Editing a nanobody against ClgR

The target is ClgR, a transcriptional regulator from Mycobacteriales. The sequence used here may be just one domain of it: MNVALVDDPVRVGATVRALRESNGWALGKFSSVIGMSHGHLANIEAGRKRCTPEMARKIADVLGVPLAAITTGIAPEVIAG

The starting nanobody is: QVQLVESGGGLVQPGGSLRLSCAASGSSFSKMNVGWYRQAPGEQRESVASMLAKGPTFYADSVKGRFTISRDNAKNTVALQMNSLKPEDTAVYYCHALLKLSSSVINYWGQGTQVTVSS

Computed backbone of the complex, before any changes:
């Protein structure tokens, strides 16, 4: 079963970037701690790639914040047709 | 090396209030992200409220408007004011502190304090 964050990827990315920067993390160090390539995290923060629910939970855990700081919900991904 | 001790849990009626407090040992408290997690039987521990060392606070959707986190760096304490309590708030509440290092984090946990909301 595929699940996805219900929020717009641009909004999620901007939130992740703001949280990372306010907590004093450089992008490269943060990507290393969460187990993601520098480029992948940059794309997520820019909204060019979706943040998966698994990655959102990991980001929240490393920052010490509730998942609600990043997303308003997780729902099954609906495939048209 | 950091130790966290919670207090203030107990039995309360629905609609009531409790204030949880957490005392931290150590001199790094002001540099830590602090928060509260809770765990009900058979469920995963979830973040309820957090306060980053440099300012922002965050709440789980289920507690927004009812719970307020605060900290006192001079006394090395963090508190959770819980108002309008509901039976679904029943859980063991854990104080949490997170110290950011250059390439890693260290998590510290208290032993937990029971909060029971029942009619």
């Amino acid at each position: 079963m595929n699940v996805a964050l219900v929020d717009d990827p641009v909004r999620v990315g901007a939130t992740v970037r703001a949280l990372r920067e306010s907590n004093g993390w450089a992008l490269g160090k943060f990507s290393s701690v969460i187990g993601m390539s520098h480029g992948h995290l940059a794309n997520i923060e820019a909204g060019r790639k979706r943040c998966t629910p698994e990655m959102a939970r990991k980001i929240a855990d490393v920052l010490g914040v509730p998942l609600a700081a990043i997303t308003t919900g997780i729902a099954p991904e609906v495939i048209a047709g | 090396q950091v130790q966290l001790v919670e207090s203030g849990g107990g039995l309360v009626q629905p609609g009531g209030s409790l204030r949880l407090s957490c005392a931290a040992s150590g001199s790094s408290f002001s540099k830590m992200n602090v928060g509260w997690y809770r765990q009900a039987p058979g469920e995963q521990r979830e973040s309820v409220a957090s306060m980053l060392a440099k300012g922002p606070t965050f709440y789980a959707d289920s507690v927004k408007g009812r719970f307020t986190i605060s900290r006192d760096n001079a006394k090395n304490t963090v508190a959770l004011q819980m108002n309008s309590l509901k039976p679904e708030d029943t859980a063991v509440y854990y104080c949490h502190a997170l110290l950011k290092l250059s390439s890693s984090v260290i998590n510290y946990w208290g032993q937990g304090t029971q909060v029971t909301v029942s009619s």

The site on ClgR is built from helices and their adjoining loops. One part takes in L19, the stretch from S22 to W25, K29 and V33. The other runs from D61 through the G64–V65–P66 loop to A69, with I74 and V78 to A80 nearby. Both chains are numbered sequentially, without an antibody numbering scheme. All the structures and binding effects described here are inferred by computation, and none has been measured. Each round edits the baseline, meaning the best nanobody so far.

1. We begin with F58L, which trades an aromatic ring in CDR2 for a smaller aliphatic side chain. The starting nanobody cannot be placed reliably on ClgR, so F58 has no contacts to assign. The edit is predicted to be neutral. The variant's placement is also uncertain, so there is no structure to interpret, and the starting design remains the baseline.

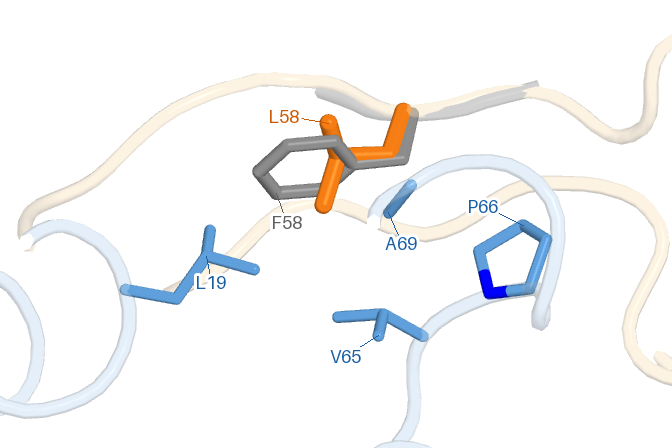
F58L is shown with the old side chain in gray, the new one in orange, and target residues L19, V65, P66 and A69 in blue. The close-ups each come from a single predicted structure, whose polar contacts are dashed; the text follows the consensus of the predictions, so the two can differ.

2. N107R puts a long, positively charged side chain into CDR3, in place of an asparagine with no assignable contacts. Predicted binding is stronger, and this becomes the baseline. The nanobody now has a defined pose, in which R107 lies against target D61, forms a salt bridge with it and hydrogen-bonds to its backbone. Pairing with this acidic residue plausibly helps settle an otherwise marginal interface.

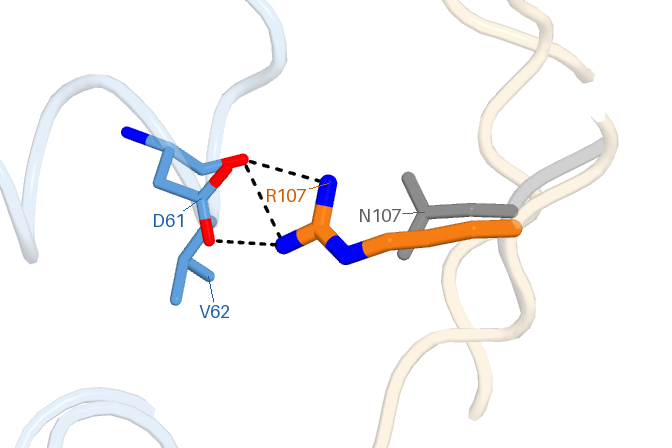
N107R is shown beside target D61 and V62.

3. K100P replaces a CDR3 lysine that rests against target G24 and W25. The edit is predicted to be deleterious, and the lysine stays. The variant has no dependable pose. Proline lacks lysine's reach and restricts the backbone, and either could unsettle the loop.

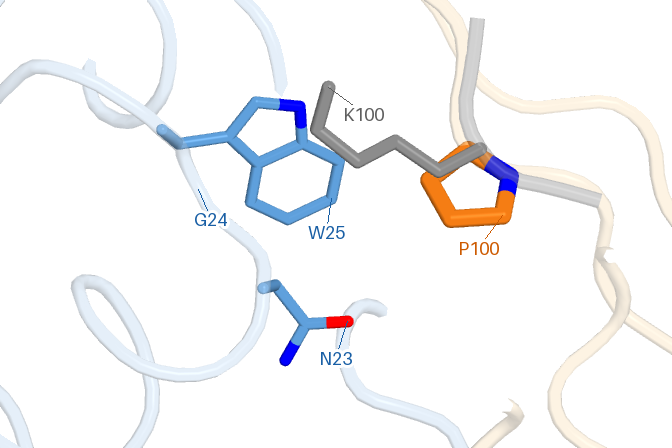
K100P is shown with target N23, G24 and W25.

4. F58M, L98T and R107I come together. In the baseline, F58 sits against target L19, V65, P66 and A69, L98 in CDR3 grazes target D61 to G64, and R107 pairs with target D61. Predicted binding is much weaker, and all three edits are dropped. The complex is no longer well defined. Taking a ring off a hydrophobic patch, making position 98 more polar and removing a charge pair could each contribute, but their shares cannot be separated.

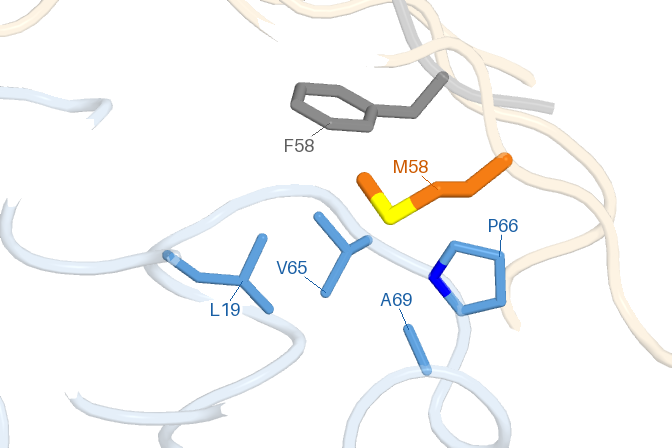
F58M is shown with target L19, V65, P66 and A69.

5. K100Y puts an aromatic ring where the lysine lies along target G24 and W25. This is predicted to be harmful, so the baseline stands. The tyrosine does make contacts, leaning on target N23 and W25 and hydrogen-bonding to the backbone of V62 and L63. Elsewhere, though, binder N33 loses its hydrogen bond to the target L63 backbone, binder L52 leaves target V65, and binder S103 loses its hydrogen bond to target K29. The ring seems to be accommodated at the expense of the surrounding interface.

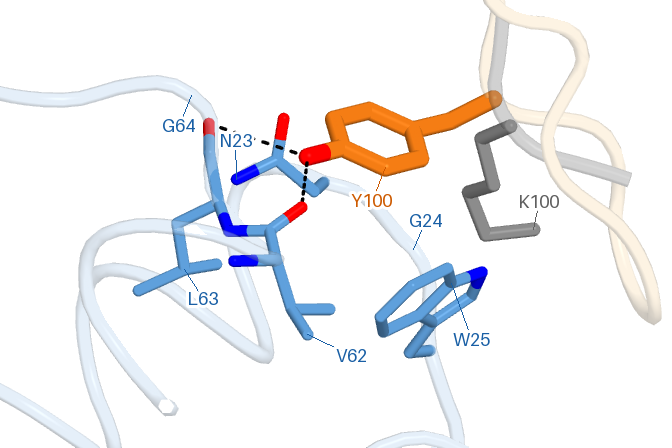
K100Y is shown with target N23 to W25 and V62 to G64.

6. S102G removes the side chain of a CDR3 serine that only brushes target W25 and K29. Predicted binding is weaker, and the edit is discarded. The glycine still skims W25, while neighbouring binder S103 exchanges its hydrogen bond to target K29 for simple packing. A more flexible backbone may hold S103 less well in position.

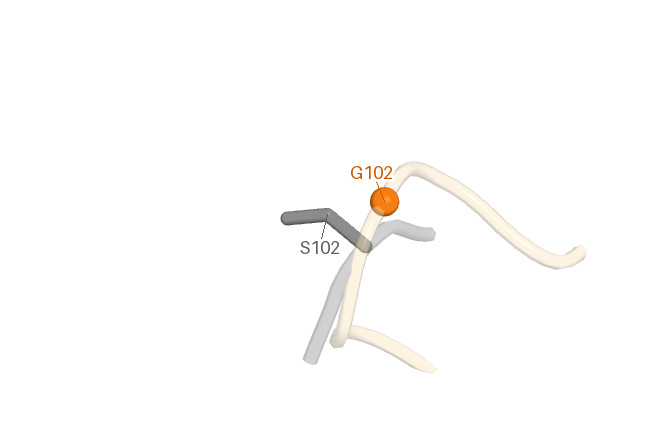
S102G is shown with no target residue near enough to draw.

7. This round combines L52N and Y59K in CDR2 with S104E in CDR3. L52 rests on target V65, whereas Y59 makes only glancing contact with target P66 and A68, as S104 does with target W25 and V33. The set is predicted to be strongly deleterious and is not kept. No reliable pose remains. Making a hydrophobic contact polar is one possible cause, and the new charges at the rim are another.

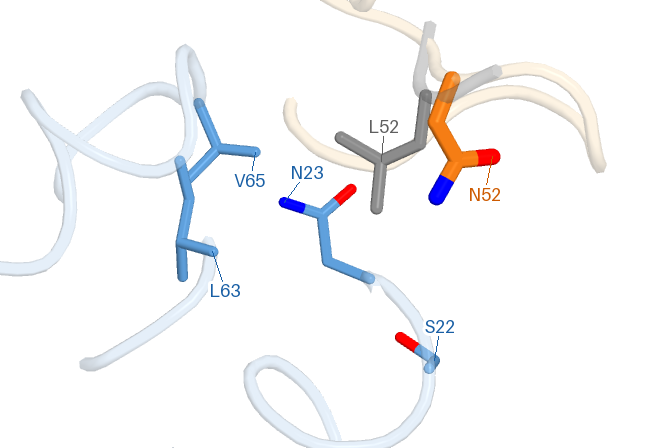
L52N is laid onto the baseline pose, with target S22, N23, L63 and V65.

8. N33D turns an amide in CDR1 into a carboxylate of nearly the same shape. The asparagine hydrogen-bonds to target N23 and to the backbone of target L63. Predicted binding is far weaker, so N33 is retained. The variant cannot be positioned with any certainty. A charged aspartate side chain cannot donate a hydrogen bond, as a backbone carbonyl would require, and its charge is probably costly to bury here.

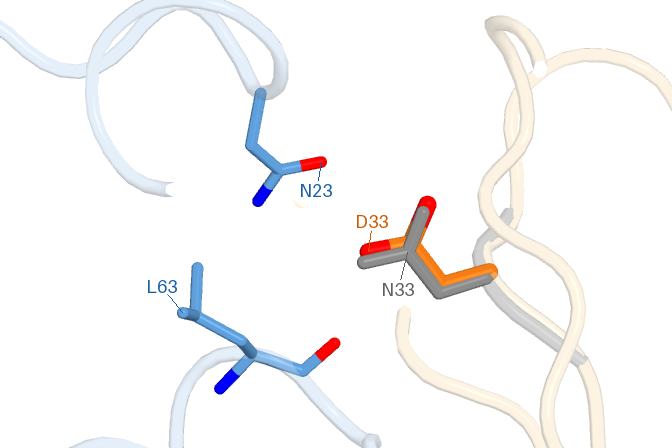
N33D is laid onto the baseline pose, with target N23 and L63.

9. With K100T, a short, branched residue replaces the lysine that contacts target G24 and W25. The edit is predicted to be very harmful and is set aside. The model gives no settled pose. Taken with proline and tyrosine, this suggests that the position suits a long, slender, flexible side chain that can lie along the target's tryptophan.

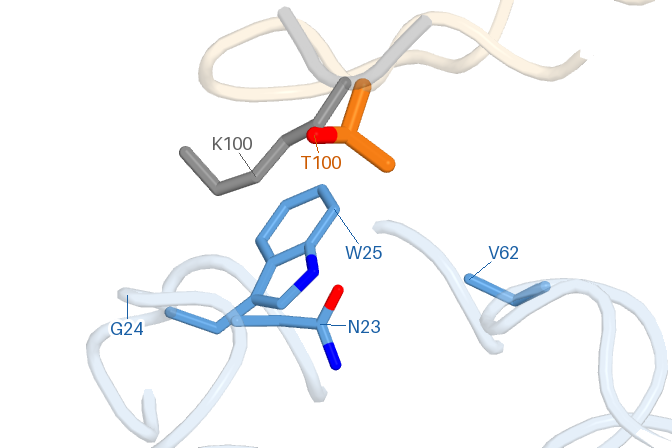
K100T is shown with target N23, G24, W25 and V62.

10. S102T adds a methyl group to the serine at the fringe of target W25 and K29. Predicted binding is essentially unchanged, and the baseline keeps its serine. Threonine makes the same faint contacts, so there appears to be room for the methyl but little for it to do.

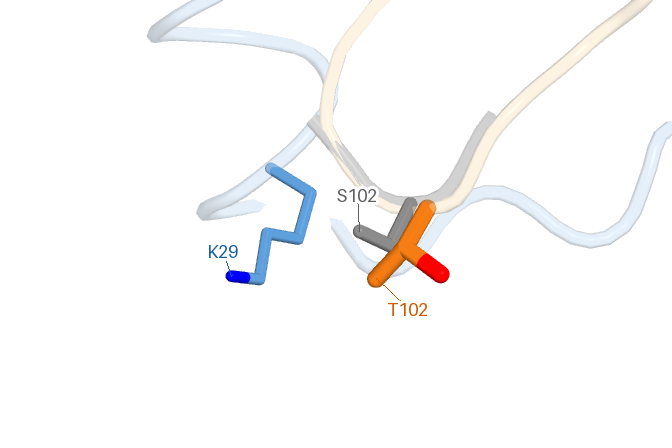
S102T is shown near target K29.

11. S50A removes the hydroxyl from a CDR2 serine that hydrogen-bonds to the backbone of target G64. The edit is predicted to be beneficial and joins N107R in the baseline. A50 now sits against target V65, binder P56 gains contact with target I79, and binder F58 reaches target I74. A small nonpolar residue probably lets CDR2 seat more snugly on this hydrophobic surface, which outweighs the lost hydrogen bond.

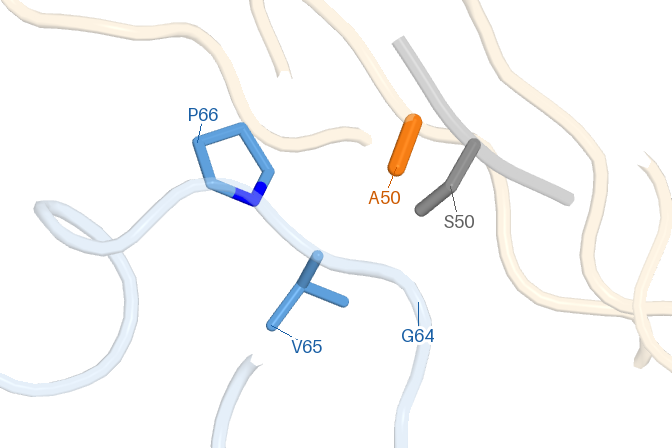
S50A is shown with target G64, V65 and P66.

12. S104V makes a CDR3 position hydrophobic where the serine just reaches target W25 and V33. Predicted binding is weaker, and the serine stays. Valine finds no real packing and merely grazes W25, while binder S103 keeps touching target K29 but loses the hydrogen bond to it. As in round 6, the cost may come from disturbing a neighbour.

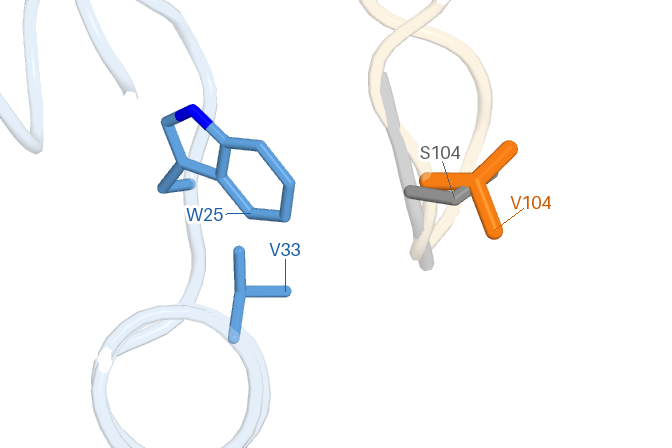
S104V is shown with target W25 and V33.

13. A50N, L98Y and R107W each add bulk. A50 contacts target V65, L98 skims target D61 to G64, and R107 lies against target D61 and bonds to its backbone. Together the edits are predicted to be severely deleterious, and none is carried forward. The variant has no trustworthy pose. Crowding along the target's D61 to V65 stretch is a reasonable guess, though no single edit can be blamed.

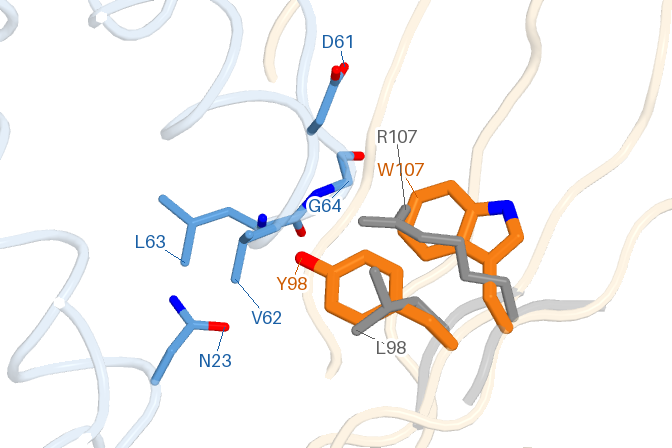
R107W and L98Y are laid onto the baseline pose, with target N23 and D61 to G64.

14. L52N now appears alone, replacing the leucine that leans on target V65 with a polar residue of similar size. Predicted binding is much weaker, so the leucine remains. Again the nanobody has no clear placement. Position 52 apparently needs to offer the valine a nonpolar surface, and this edit could have been enough to account for round 7.

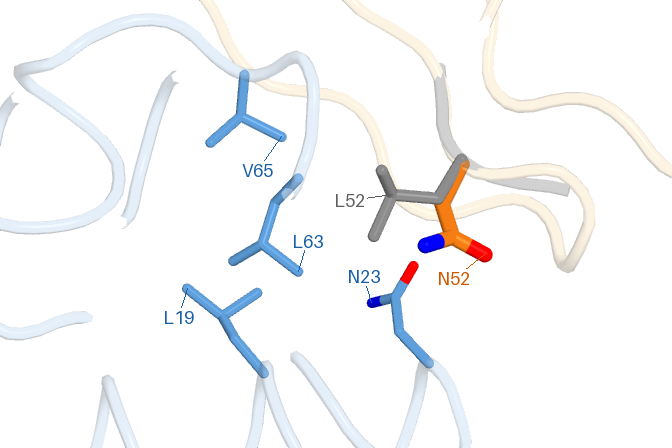
L52N is laid onto the baseline pose, with target L19, N23, L63 and V65.

15. R107S shortens the residue that rests on target D61 and hydrogen-bonds to its backbone. The edit is predicted to be harmless but brings no gain, so the baseline keeps R107. The serine has no consistent contact with ClgR, and binder P56 comes away from target I79. The contacts do not explain why these losses cost so little. Perhaps the arginine matters less once A50 is present, or part of the gain in round 2 came from removing the asparagine.

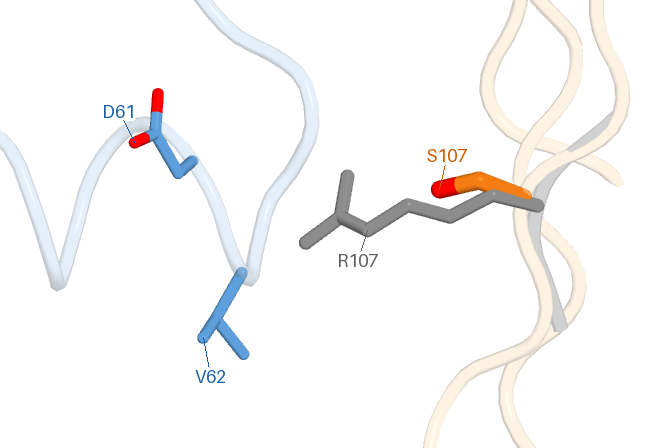
R107S is shown beside target D61 and V62.

16. P56L in CDR2 comes with L98I and S102D in CDR3. P56 sits on target I79, while L98 lightly touches target D61 to G64 and S102 brushes target W25 and K29. The combination is predicted to be helpful, and all three edits enter the baseline. L56 keeps the I79 contact, I98 remains as peripheral as the leucine was, and D102 forms a salt bridge with target K29. That charge pair is the most visible change, but the gain cannot be assigned to any one edit.

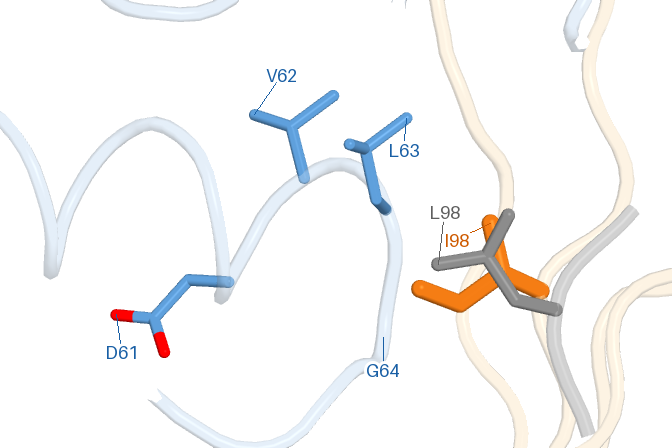
L98I is shown with target D61, V62, L63 and G64.

17. L101G strips the side chain from a CDR3 leucine in marginal contact with target W25. The predicted effect is neutral, and the baseline is unchanged. Glycine still grazes W25, but the salt bridge between binder D102 and target K29 disappears. That it can go at so little apparent cost is a further reason not to credit it alone for round 16.

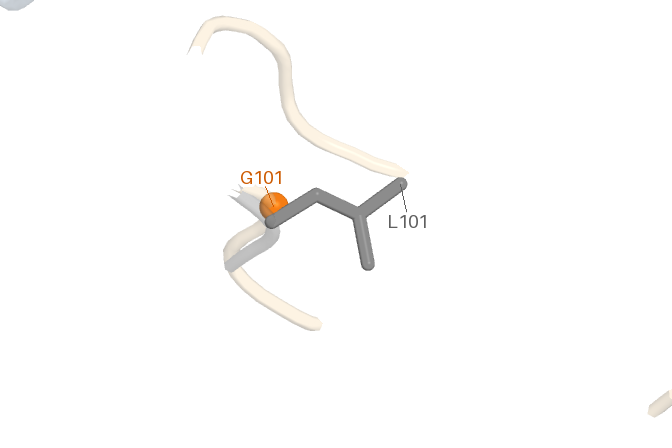
L101G is shown with no target residue close enough to include.

18. L56F puts a ring in place of the leucine that lies against target I79. The edit is predicted to be deleterious and is dropped. Phenylalanine gives up that packing and only skirts target S22, V78, A80 and G81. Since both proline and leucine can meet I79, the spot seems to suit a compact aliphatic group better than a large flat one.

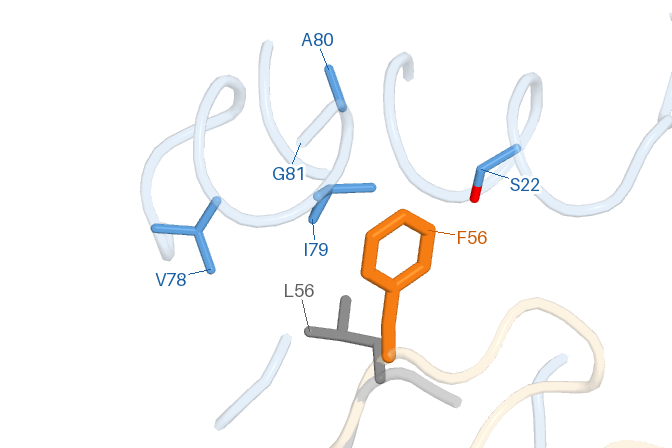
L56F is shown with target S22 and V78 to G81.

19. A50S restores the original serine, alongside S103D and S104G in CDR3. A50 rests on target V65, S103 now only brushes target W25, K29 and V33, and S104 skims W25 and V33. Predicted binding is weaker, and the baseline holds. S50 returns to its hydrogen bond with the target G64 backbone, D103 and G104 make only slight contacts, and binder D102 loses its salt bridge to target K29. Undoing round 11 probably contributes, though an adjacent acid or a looser loop may also play a part.

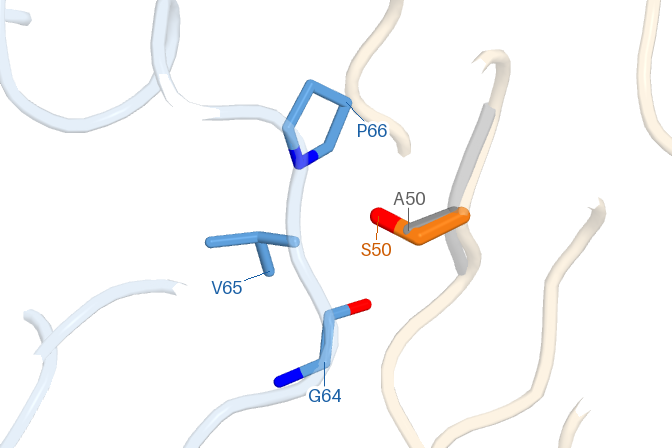
A50S is shown with target G64, V65 and P66.

The best design overall is the one from round 16, carrying S50A, P56L, L98I, S102D and N107R. Its predicted binding is far stronger than the starting nanobody's, and its interface is modelled with confidence.

Its sequence is: QVQLVESGGGLVQPGGSLRLSCAASGSSFSKMNVGWYRQAPGEQRESVAAMLAKGLTFYADSVKGRFTISRDNAKNTVALQMNSLKPEDTAVYYCHAILKLDSSVIRYWGQGTQVTVSS

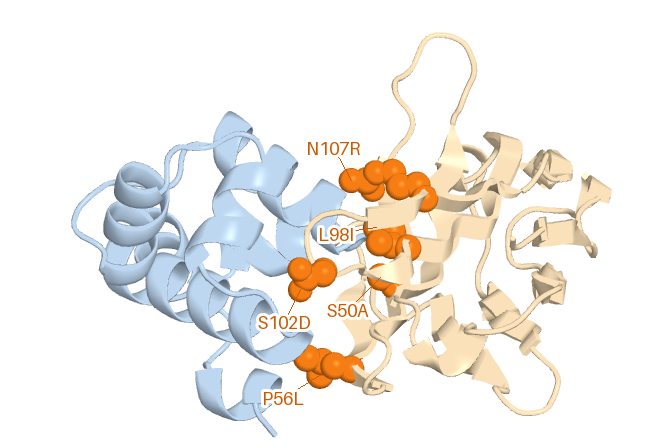
The whole final complex is shown with ClgR in pale blue, the nanobody in pale orange, and the side chains that differ from the start as orange spheres.

Against this target, the predictions favor a well-fitted nonpolar CDR2. That means a small alanine at 50 against target V65, leucine retained at 52, and an aliphatic residue at 56 against target I79. Binder F58 covers target L19, V65, P66, A69 and I74, with framework S47 also meeting P66, although no round isolates a need for the ring. In CDR1 they favor the neutral amide of N33, which bonds to target N23 and the L63 backbone. In CDR3 they favor the long, flexible K100 along target N23 to W25, with binder V105 also resting on the tryptophan. Binder D102 opposite target K29 and binder R107 opposite target D61 suit their partners, but each contact can be lost with little predicted change. The things to avoid, on these predictions, are an acid at 33, polar residues at 50 or 52, an aromatic ring at 56, a short or bulky replacement at 100, and glycine at 102 or valine at 104.